# Designing a minibinder against ribosomal RNA small subunit methyltransferase G

The target is ribosomal RNA small subunit methyltransferase G from Halarsenatibacter silvermanii.

Target sequence: MIIALQEEFRLLKEGADLIGISLSRQNLENMISFLELLQRRNRRKNLIGTKGSQKIIIRHFLDCLAPLSLESIPSGGPVLDIGSGAGLPGFLWSLARPDIDFYLLDSRQSRIDFIRSSVNKLDIHNCFPIAERAEILGDDPDFREKFNFVTARAVARAGVVLEYALPLVRVSGQVGLYKGPNYREELKTAAGVAEKMGGSEIIVRKIDVPYLEEERYFLISKKVEKTPERFPRSVGVPEKRPL

Starting binder: MLTPDERQDPSQRAAMRVMYDVRVDTHRFFDRNRRRARKPNFKRAARSFIERSIEEYRDKYKLDPPQSKILEARLRRLLERRYRRYRRDARRRR

Structure prediction before any mutation:
């Protein structure tokens, strides 16, 4: 770890402690190394909108890590992160849980190239970036209903994300979605979509993110039945014509 | 509720990792070969790619003959899907 990021290391460690998650020194060092890769790439390309290392730790890293404080989130692998972007939350989860395999999905090749470069530079063995549409992966028998946990952050409205995600969750697995307080406006539609996809009622958990004033929530549904074969609908349809 | 087993079944873990490798290798093959315009040259390259890939996966993952046959079928299907996309892209450039 580079001496220049000692304040960032301390901030990340303090935030993780406040969240109530146990991160080893190696986990923390890997996360700080990833922060450096993000900042370097962000200077050349606008990979994320947030500048400043301390702001990135609070608004992205701690925000991404906070749901790991919830009991059994994730309970086990394999885990899928839909719309992973720069690798948030999925790359951070993979660093926090090296015992679990994480698959990071984004349709944009440039995003996946960055994650793969980070996997190689940090010598990570449990993180598997995939460049593909969620609708296509959800129809692929090698991946459909194979994930113990599926998560998504800042992708789309909850109902749309649930049509992407639940076809990929195995029966008895779960989906967890990052949301702000506006989740209340989406909840009725999301509950209807979850039921159609074989998911349980939605459990809403308030998440306390250290140093962040905005309210955060994690919406959880358990996969209780298989998803009907007609879902997910064709590429583009879930977003264009939400259920 | 939570399963007591926080670990993926080793056989399922290996199977997903194999399918991940297949996707990565297929993508790399197309990156190297997408500019070859002539169809016969591409088909020959694709056959060679499939043969080498199955041999490597068999050794890496200790696949028996039934497993190798299943994997070959999946590799051919993925390759055909990407080939159709490649042909559409080539026509649009004209």
């Amino acid at each position: 770890m580079i001496i220049a990021l000692q304040e960032e290391f301390r901030l990340l460690k303090e935030g993780a402690d406040l969240i109530g998650i146990s991160l080893s020194r190696q986990n923390l060092e890997n996360m700080i190394s990833f922060l450096e890769l993000l900042q370097r790439r962000n200077r050349r390309k606008n990979l994320i909108g947030t500048k400043g290392s301390q702001k990135i730790i609070i608004r992205h890293f701690l925000d991404c890590l906070a749901p790991l404080s919830l009991e059994s989130i994730p309970s086990g692998g394999p885990v899928l992160d839909i719309g992973s972007g720069a690798g948030l939350p999925g790359f951070l989860w993979s660093l926090a849980r090296p015992d679990i395999d994480f698959y990071l999905l984004d349709s944009r090749q440039s995003r996946i190239d960055f994650i793969r470069s980070s996997v190689n530079k940090l010598d990570i063995h449990n993180c598997f970036p995939i460049a593909e549409r969620a609708e296509i992966l959800g129809d692929d028998p090698d991946f459909r209903e194979k994930f113990n946990f599926v998560t998504a952050r800042a992708v789309a409205r909850a109902g749309v994300v649930l049509e992407y995600a639940l076809p990929l969750v195995r029966v008895s697995g779960q989906v967890g979605l990052y949301k702000g307080p506006n989740y209340r406006e989406e909840l009725k539609t999301a509950a209807g979509v979850a039921e159609k996809m074989g998911g349980s009622e939605i459990i809403v958990r308030k998440i306390d993110v250290p140093y962040l004033e905005e309210e955060r929530y994690f919406l959880i549904s358990k996969k209780v039945e298989k998803t009907p074969e007609r879902f997910p609908r064709s590429v583009g349809v879930p977003e264009k014509r939400p259920l | 509720m939570l399963t007591p087993d926080e670990r993926q079944d080793p056989s399922q873990r290996a199977a997903m990792r194999v399918m991940y490798d297949v996707r990565v290798d297929t993508h790399r093959f197309f990156d190297r070969n997408r500019r070859r315009a002539r169809k016969p040259n591409f088909k020959r390259a694709a056959r060679s790619f499939i043969e080498r890939s199955i041999e490597e996966y068999r050794d890496k993952y200790k696949l028996d003959p039934p497993q190798s046959k299943i994997l070959e079928a999946r590799l051919r299907r993925l390759l055909e899907r990407r080939y159709r996309r490649y042909r559409r892209d080539a026509r649009r450039r004209r």

All structures and binding effects described here come from computation rather than measurement.

1. The first variant mutates three residues in the binder's first helix: alanine 15 to arginine, methionine 19 to leucine and arginine 23 to histidine. Ala15 has no steady contact, Met19 rests against target Asp142 and Phe143, and Arg23 touches Phe143 while forming salt bridges with target Glu132 and Asp140. Predicted binding is improved, and the variant becomes the running best. Leu19 keeps Asp142, His23 keeps Phe143, and Arg15 finds no partner. Binder Gln8 and Arg17 gain hydrogen bonds to the target backbone, which may help offset the lost salt bridges, but no single mutation can be credited.

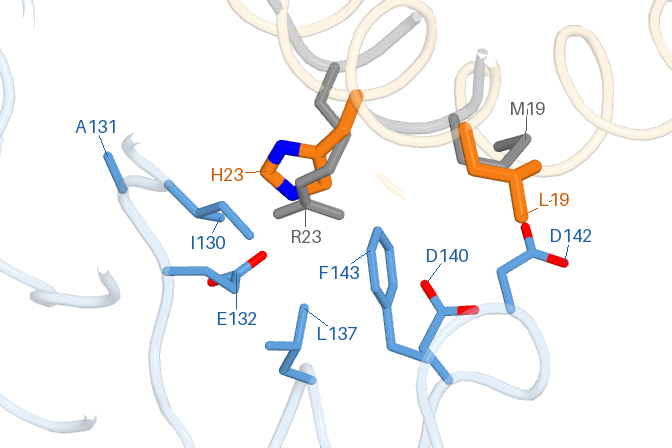
Arginine 23 to histidine and methionine 19 to leucine near target Glu132, Asp140, Asp142 and Phe143, with old side chains gray, new ones orange and target residues blue. Only one of the repeated predictions is pictured each time, with dashes for its possible hydrogen bonds; some don't hold up in repeat predictions, and the text doesn't count them.

2. Further along that helix, arginine 28 goes to aspartate and aspartate 31 to arginine. Arg28 lies near the like charge of target Arg116, while Asp31 has no lasting contact. The exchange improves predicted binding and is carried forward. Asp28 forms a salt bridge with Arg116, and Arg31 leans on target Gln109. Turning repulsion into attraction at position 28 probably helps, although Arg31 now sits near Arg116 itself.

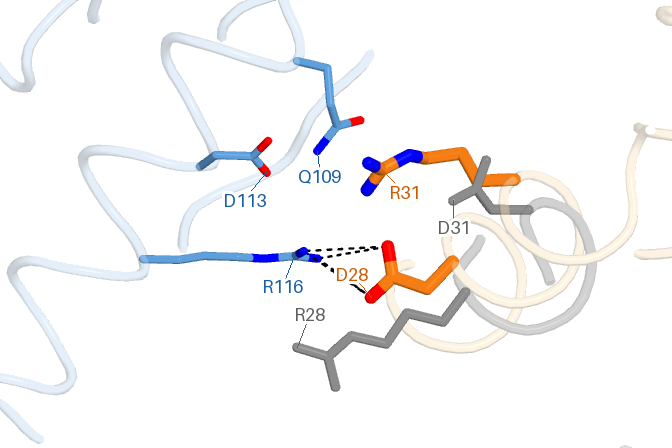
Arginine 28 to aspartate and aspartate 31 to arginine, with target Gln109, Asp113 and Arg116.

3. This variant combines glutamine 8 to arginine, tyrosine 20 to histidine and histidine 27 to serine. Gln8, in a loop, touches target Gly77 and Pro78. Tyr20 nestles among target Tyr103, Phe128, Pro129 and Ile130 and hydrogen-bonds to the Pro129 backbone. His27 hydrogen-bonds to target Gln109 and touches Ala131. Predicted binding is reduced, so the running best stands. His20 keeps the backbone bond but covers less of the hydrophobic patch, Arg8 and Ser27 lose contact, and binder Asp28 loses its salt bridge. Several of these losses may contribute.

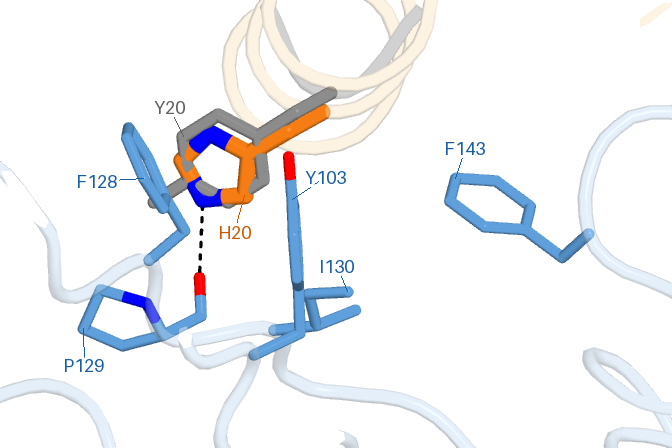
Tyrosine 20 to histidine among target Tyr103, Phe128, Pro129 and Ile130.

4. The mutations here are glutamate 6 to histidine, leucine 19 to phenylalanine and histidine 23 to phenylalanine. Glu6 grazes the target loop around Ser75, Leu19 touches target Asp142, and His23 hydrogen-bonds to Asp142 beside Phe143. Predicted binding is essentially unchanged, and the variant is set aside. His6 has no steady partner, Phe19 keeps Asp142, and Phe23 reaches target Ile130, Glu132, Leu137 and Phe143. Broader packing may simply balance the lost hydrogen bond.

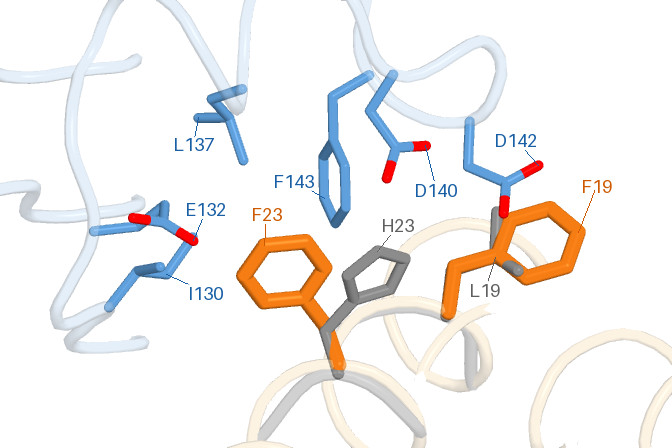
Histidine 23 and leucine 19 to phenylalanine, near target Ile130, Leu137, Asp142 and Phe143.

5. In the binder's second helix, glutamate 55 and glutamate 56 both go to alanine. Neither has a steady target contact. The pair leaves predicted binding about the same and is not kept. The alanines make no contact either, as expected away from the interface.

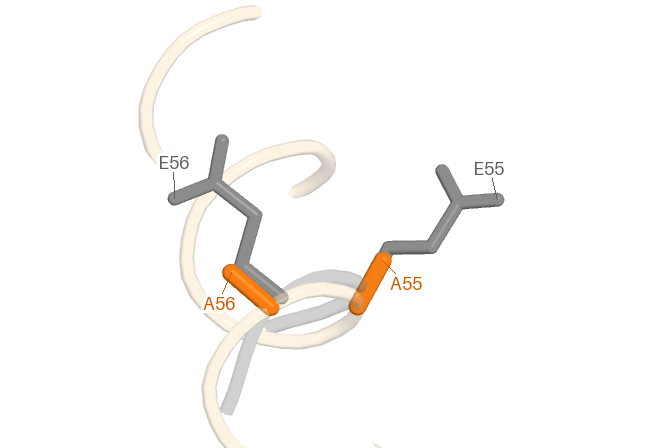
Glutamate 55 and glutamate 56 to alanine, with no target residue close enough to draw.

6. Glutamine 8 to arginine now accompanies tyrosine 20 to glutamine and aspartate 64 to serine. Gln8 touches the target's Gly77 loop, Tyr20 covers the patch around target Phe128, and Asp64 lies in a loop without target contacts. Predicted binding is greatly reduced, and the variant is dropped. The model cannot place the binder reliably, so new contacts cannot be read. Losing the aromatic ring at position 20 is a plausible cause.

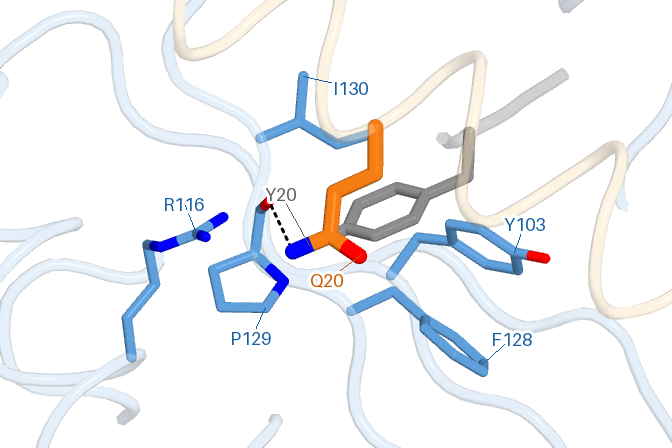
Tyrosine 20 to glutamine, with target Tyr103, Arg116, Phe128, Pro129 and Ile130.

7. The next variant takes tyrosine 20 to aspartate and arginine 82 to asparagine. Tyr20 occupies the hydrophobic patch, and Arg82, in the binder's third helix, forms a salt bridge with target Glu132. With both replaced, predicted binding is sharply reduced, and neither mutation is retained. No trustworthy binding arrangement emerges. A short, charged side chain should suit the patch poorly, though the removal of Arg82 may also matter.

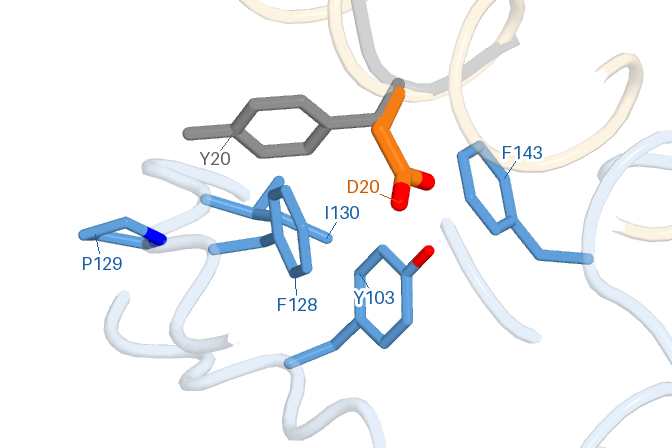
Tyrosine 20 to aspartate, laid onto the earlier design's pose beside target Tyr103, Phe128 and Ile130.

8. Three arginines are mutated: arginine 17 to alanine, arginine 77 to tyrosine and arginine 82 to glutamine. Arg17 forms a salt bridge with target Asp101, hydrogen-bonds to the His125 backbone and lies against Phe128. Binder Arg77 has no steady contact, and Arg82 pairs with target Glu132. The variant shows reduced predicted binding and is discarded. Ala17 only brushes target Tyr103, Tyr77 stays free, and Gln82 hardly reaches Glu132, which binder Arg81 takes up instead. Given that substitute, the small side chain at 17 may be the greater cost.

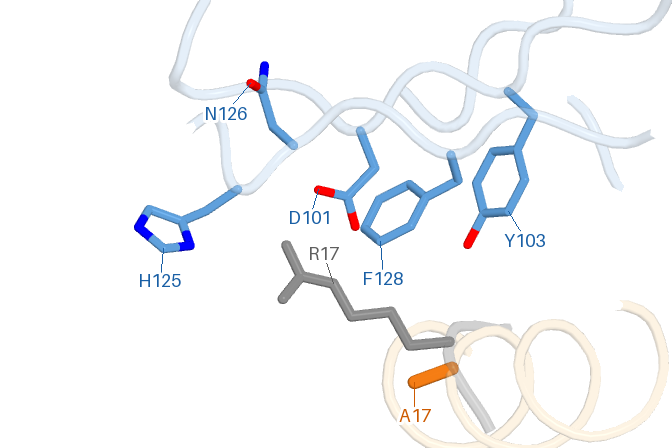
Arginine 17 to alanine near target Asp101, Tyr103, His125 and Phe128.

9. Glutamine 8 to arginine is paired with leucine 19 to histidine. The old residues touch the target's Gly77 loop and Asp142, respectively. Predicted binding is effectively unchanged, as is the running best. Arg8 leaves the loop, while His19 contacts target Asp142 and Phe143. Both positions appear tolerant, suggesting that Arg8 is not the main cause of the losses in variants 3 and 6.

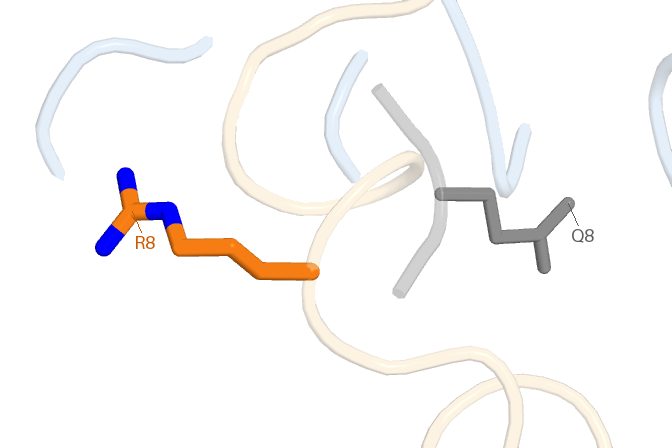
Glutamine 8 to arginine, with the old binder laid onto the new pose and no target residue near enough to draw.

10. Near the binder's amino terminus, leucine 2 goes to valine and glutamine 8 to leucine. Leu2 touches target Ser75, and Gln8 touches Gly77 and Pro78. Again predicted binding is about unchanged, and the mutations are left behind. Neither new residue holds a contact, so this binder loop probably contributes little.

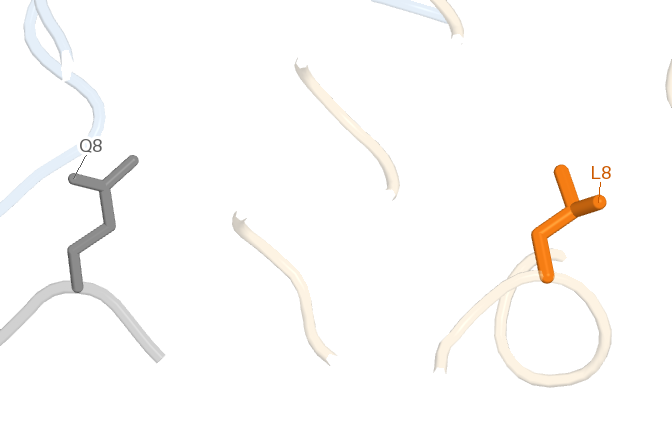
Glutamine 8 to leucine, with the old binder laid onto the new pose and no target residue in drawing range.

11. This variant carries arginine 13 to tyrosine, histidine 27 to asparagine and aspartate 28 to asparagine. Arg13 and Asp28 form salt bridges with target Asp101 and Arg116, respectively, and His27 meets target Gln109 and Ala131. Predicted binding is reduced, and the running best remains. Tyr13 settles against target Gly77 and Pro78, hydrogen-bonding to the Gly77 backbone, while binder Gln8 loses its place there. Asn27 just skims Ala131, and Asn28 has no partner. The new contacts apparently cannot replace the lost polar pairings.

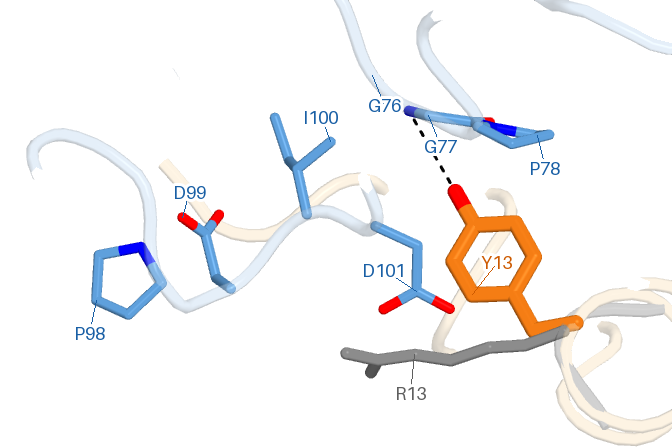
Arginine 13 to tyrosine near target Gly77, Pro78 and Asp101.

12. Glutamine 8 to arginine is joined by tyrosine 20 to glutamate. Gln8 rests on the target's Gly77 loop and Tyr20 on the Phe128 patch. A large reduction in predicted binding follows, and the variant is rejected. The binder's position is too uncertain to assign contacts. Since Arg8 is tolerated in variant 9, the likely cause is trading the ring for a carboxylate on a nonpolar surface.

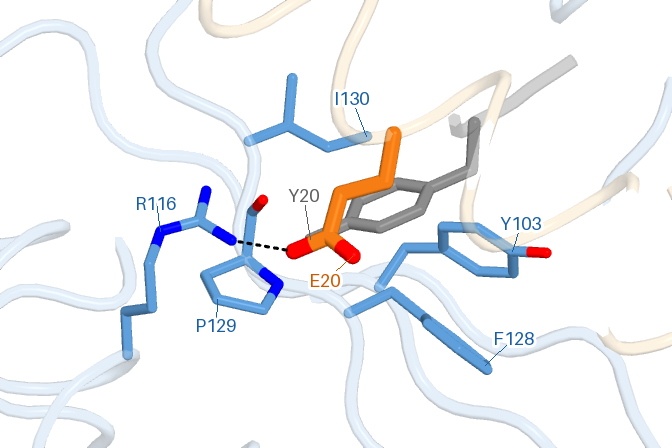
Tyrosine 20 to glutamate, with target Tyr103, Arg116, Phe128, Pro129 and Ile130.

13. Here arginine 13 goes to leucine and arginine 17 to glycine. Both arginines pair with target Asp101, and Arg17 also meets His125 and Phe128. Predicted binding is strongly reduced, so neither mutation stays. The binder shifts on the target, Leu13 has no steady contact, and Gly17 only grazes target Tyr103. Asp101 loses both partners and Phe128 loses a neighbor, and glycine may also loosen the helix.

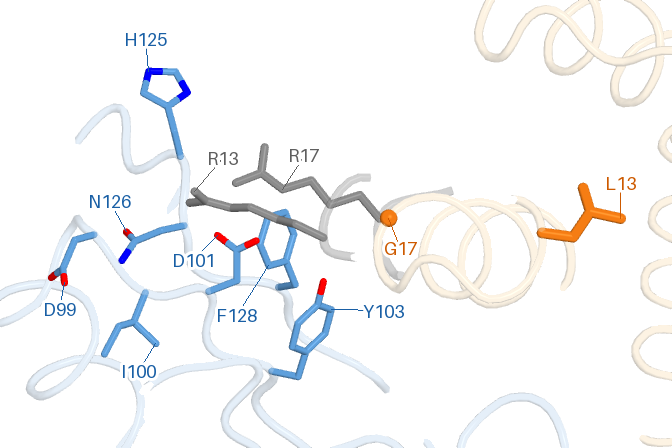
Arginine 13 to leucine and arginine 17 to glycine near target Asp101, Tyr103 and Phe128.

14. The mutations are arginine 17 to leucine and arginine 77 to glutamine. Arg17 contacts target Asp101, His125 and Phe128, whereas binder Arg77 has no steady partner. Predicted binding is improved, making this the running best. Leu17 gives up the polar bonds but still lies against Phe128, which alanine and glycine fail to do, and binder His23 gains packing against target Asp142. Nonpolar bulk therefore seems more useful than charge at position 17. Gln77 makes no contact, though its contribution is not tested separately.

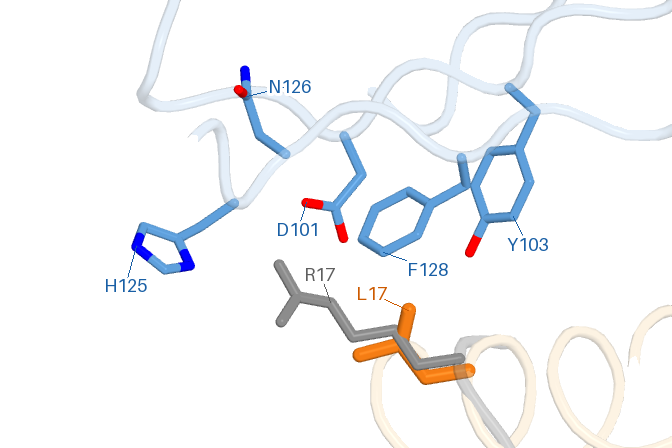
Arginine 17 to leucine beside target Asp101, Tyr103, His125 and Phe128.

15. Tyrosine 20 to histidine is combined with phenylalanine 42 to alanine and leucine 78 to phenylalanine. Tyr20 covers the hydrophobic patch, Phe42 in the second helix has no target contact, and Leu78 in the third brushes target Asp140. The variant has greatly reduced predicted binding and is not adopted. His20 keeps target Phe128 and Pro129 but loses Tyr103 and Ile130, and binder His23 lets go of Asp142. Ala42 remains out of contact, and Phe78 still only brushes Asp140. The smaller ring probably costs packing, and the other mutations might disturb the binder's own fold.

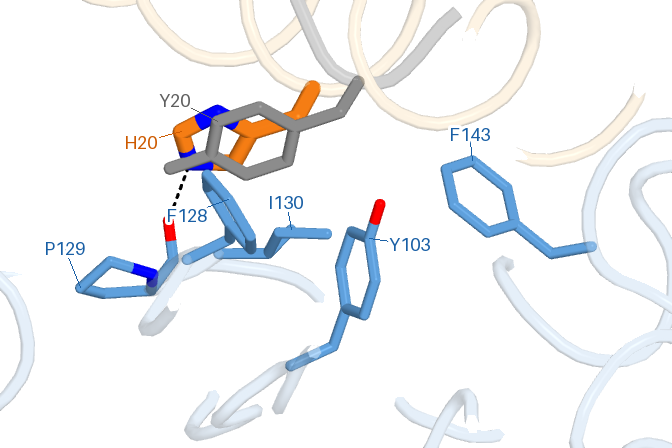
Tyrosine 20 to histidine, with target Tyr103, Phe128, Pro129, Ile130 and Phe143.

The best design is variant 14, which also inherits the mutations of variants 1 and 2. Its predicted binding is greatly improved over the start, and its interface is modelled with confidence.

Final binder: MLTPDERQDPSQRARMLVLYDVHVDTHDFFRRNRRRARKPNFKRAARSFIERSIEEYRDKYKLDPPQSKILEARLRQLLERRYRRYRRDARRRR

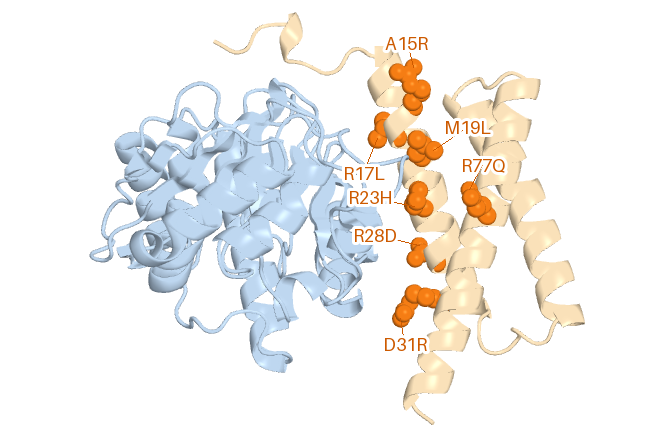
The final complex, with the target pale blue, the binder pale orange and side chains that differ from the start as orange spheres.

For this target, the predictions favor a helix with a nonpolar center and matched charges on either side. Binder Tyr20 supplies a large aromatic ring for target Tyr103, Phe128, Pro129 and Ile130. Beside it, binder Leu17 covers Phe128, and Met16, never mutated, meets target Pro78, Tyr103, Phe143 and Phe147. Around this center, the favored pairings are binder Arg13 with target Asp101, binder Asp28 with target Arg116, and binder His27 and Arg31 with target Gln109. Position 23 accepts histidine or phenylalanine against target Phe143. Binder arginines 74, 81, 82 and 85 complement the target's acidic Glu132, Asp140 and Asp142, although their individual value is unresolved. Binder positions 8 and 19 appear permissive. Because mutations are tested in groups, the cautions are inferences: avoid smaller polar or acidic residues at 20, alanine or glycine at 17, a positive charge at 28, and leaving target Asp101 without a basic partner.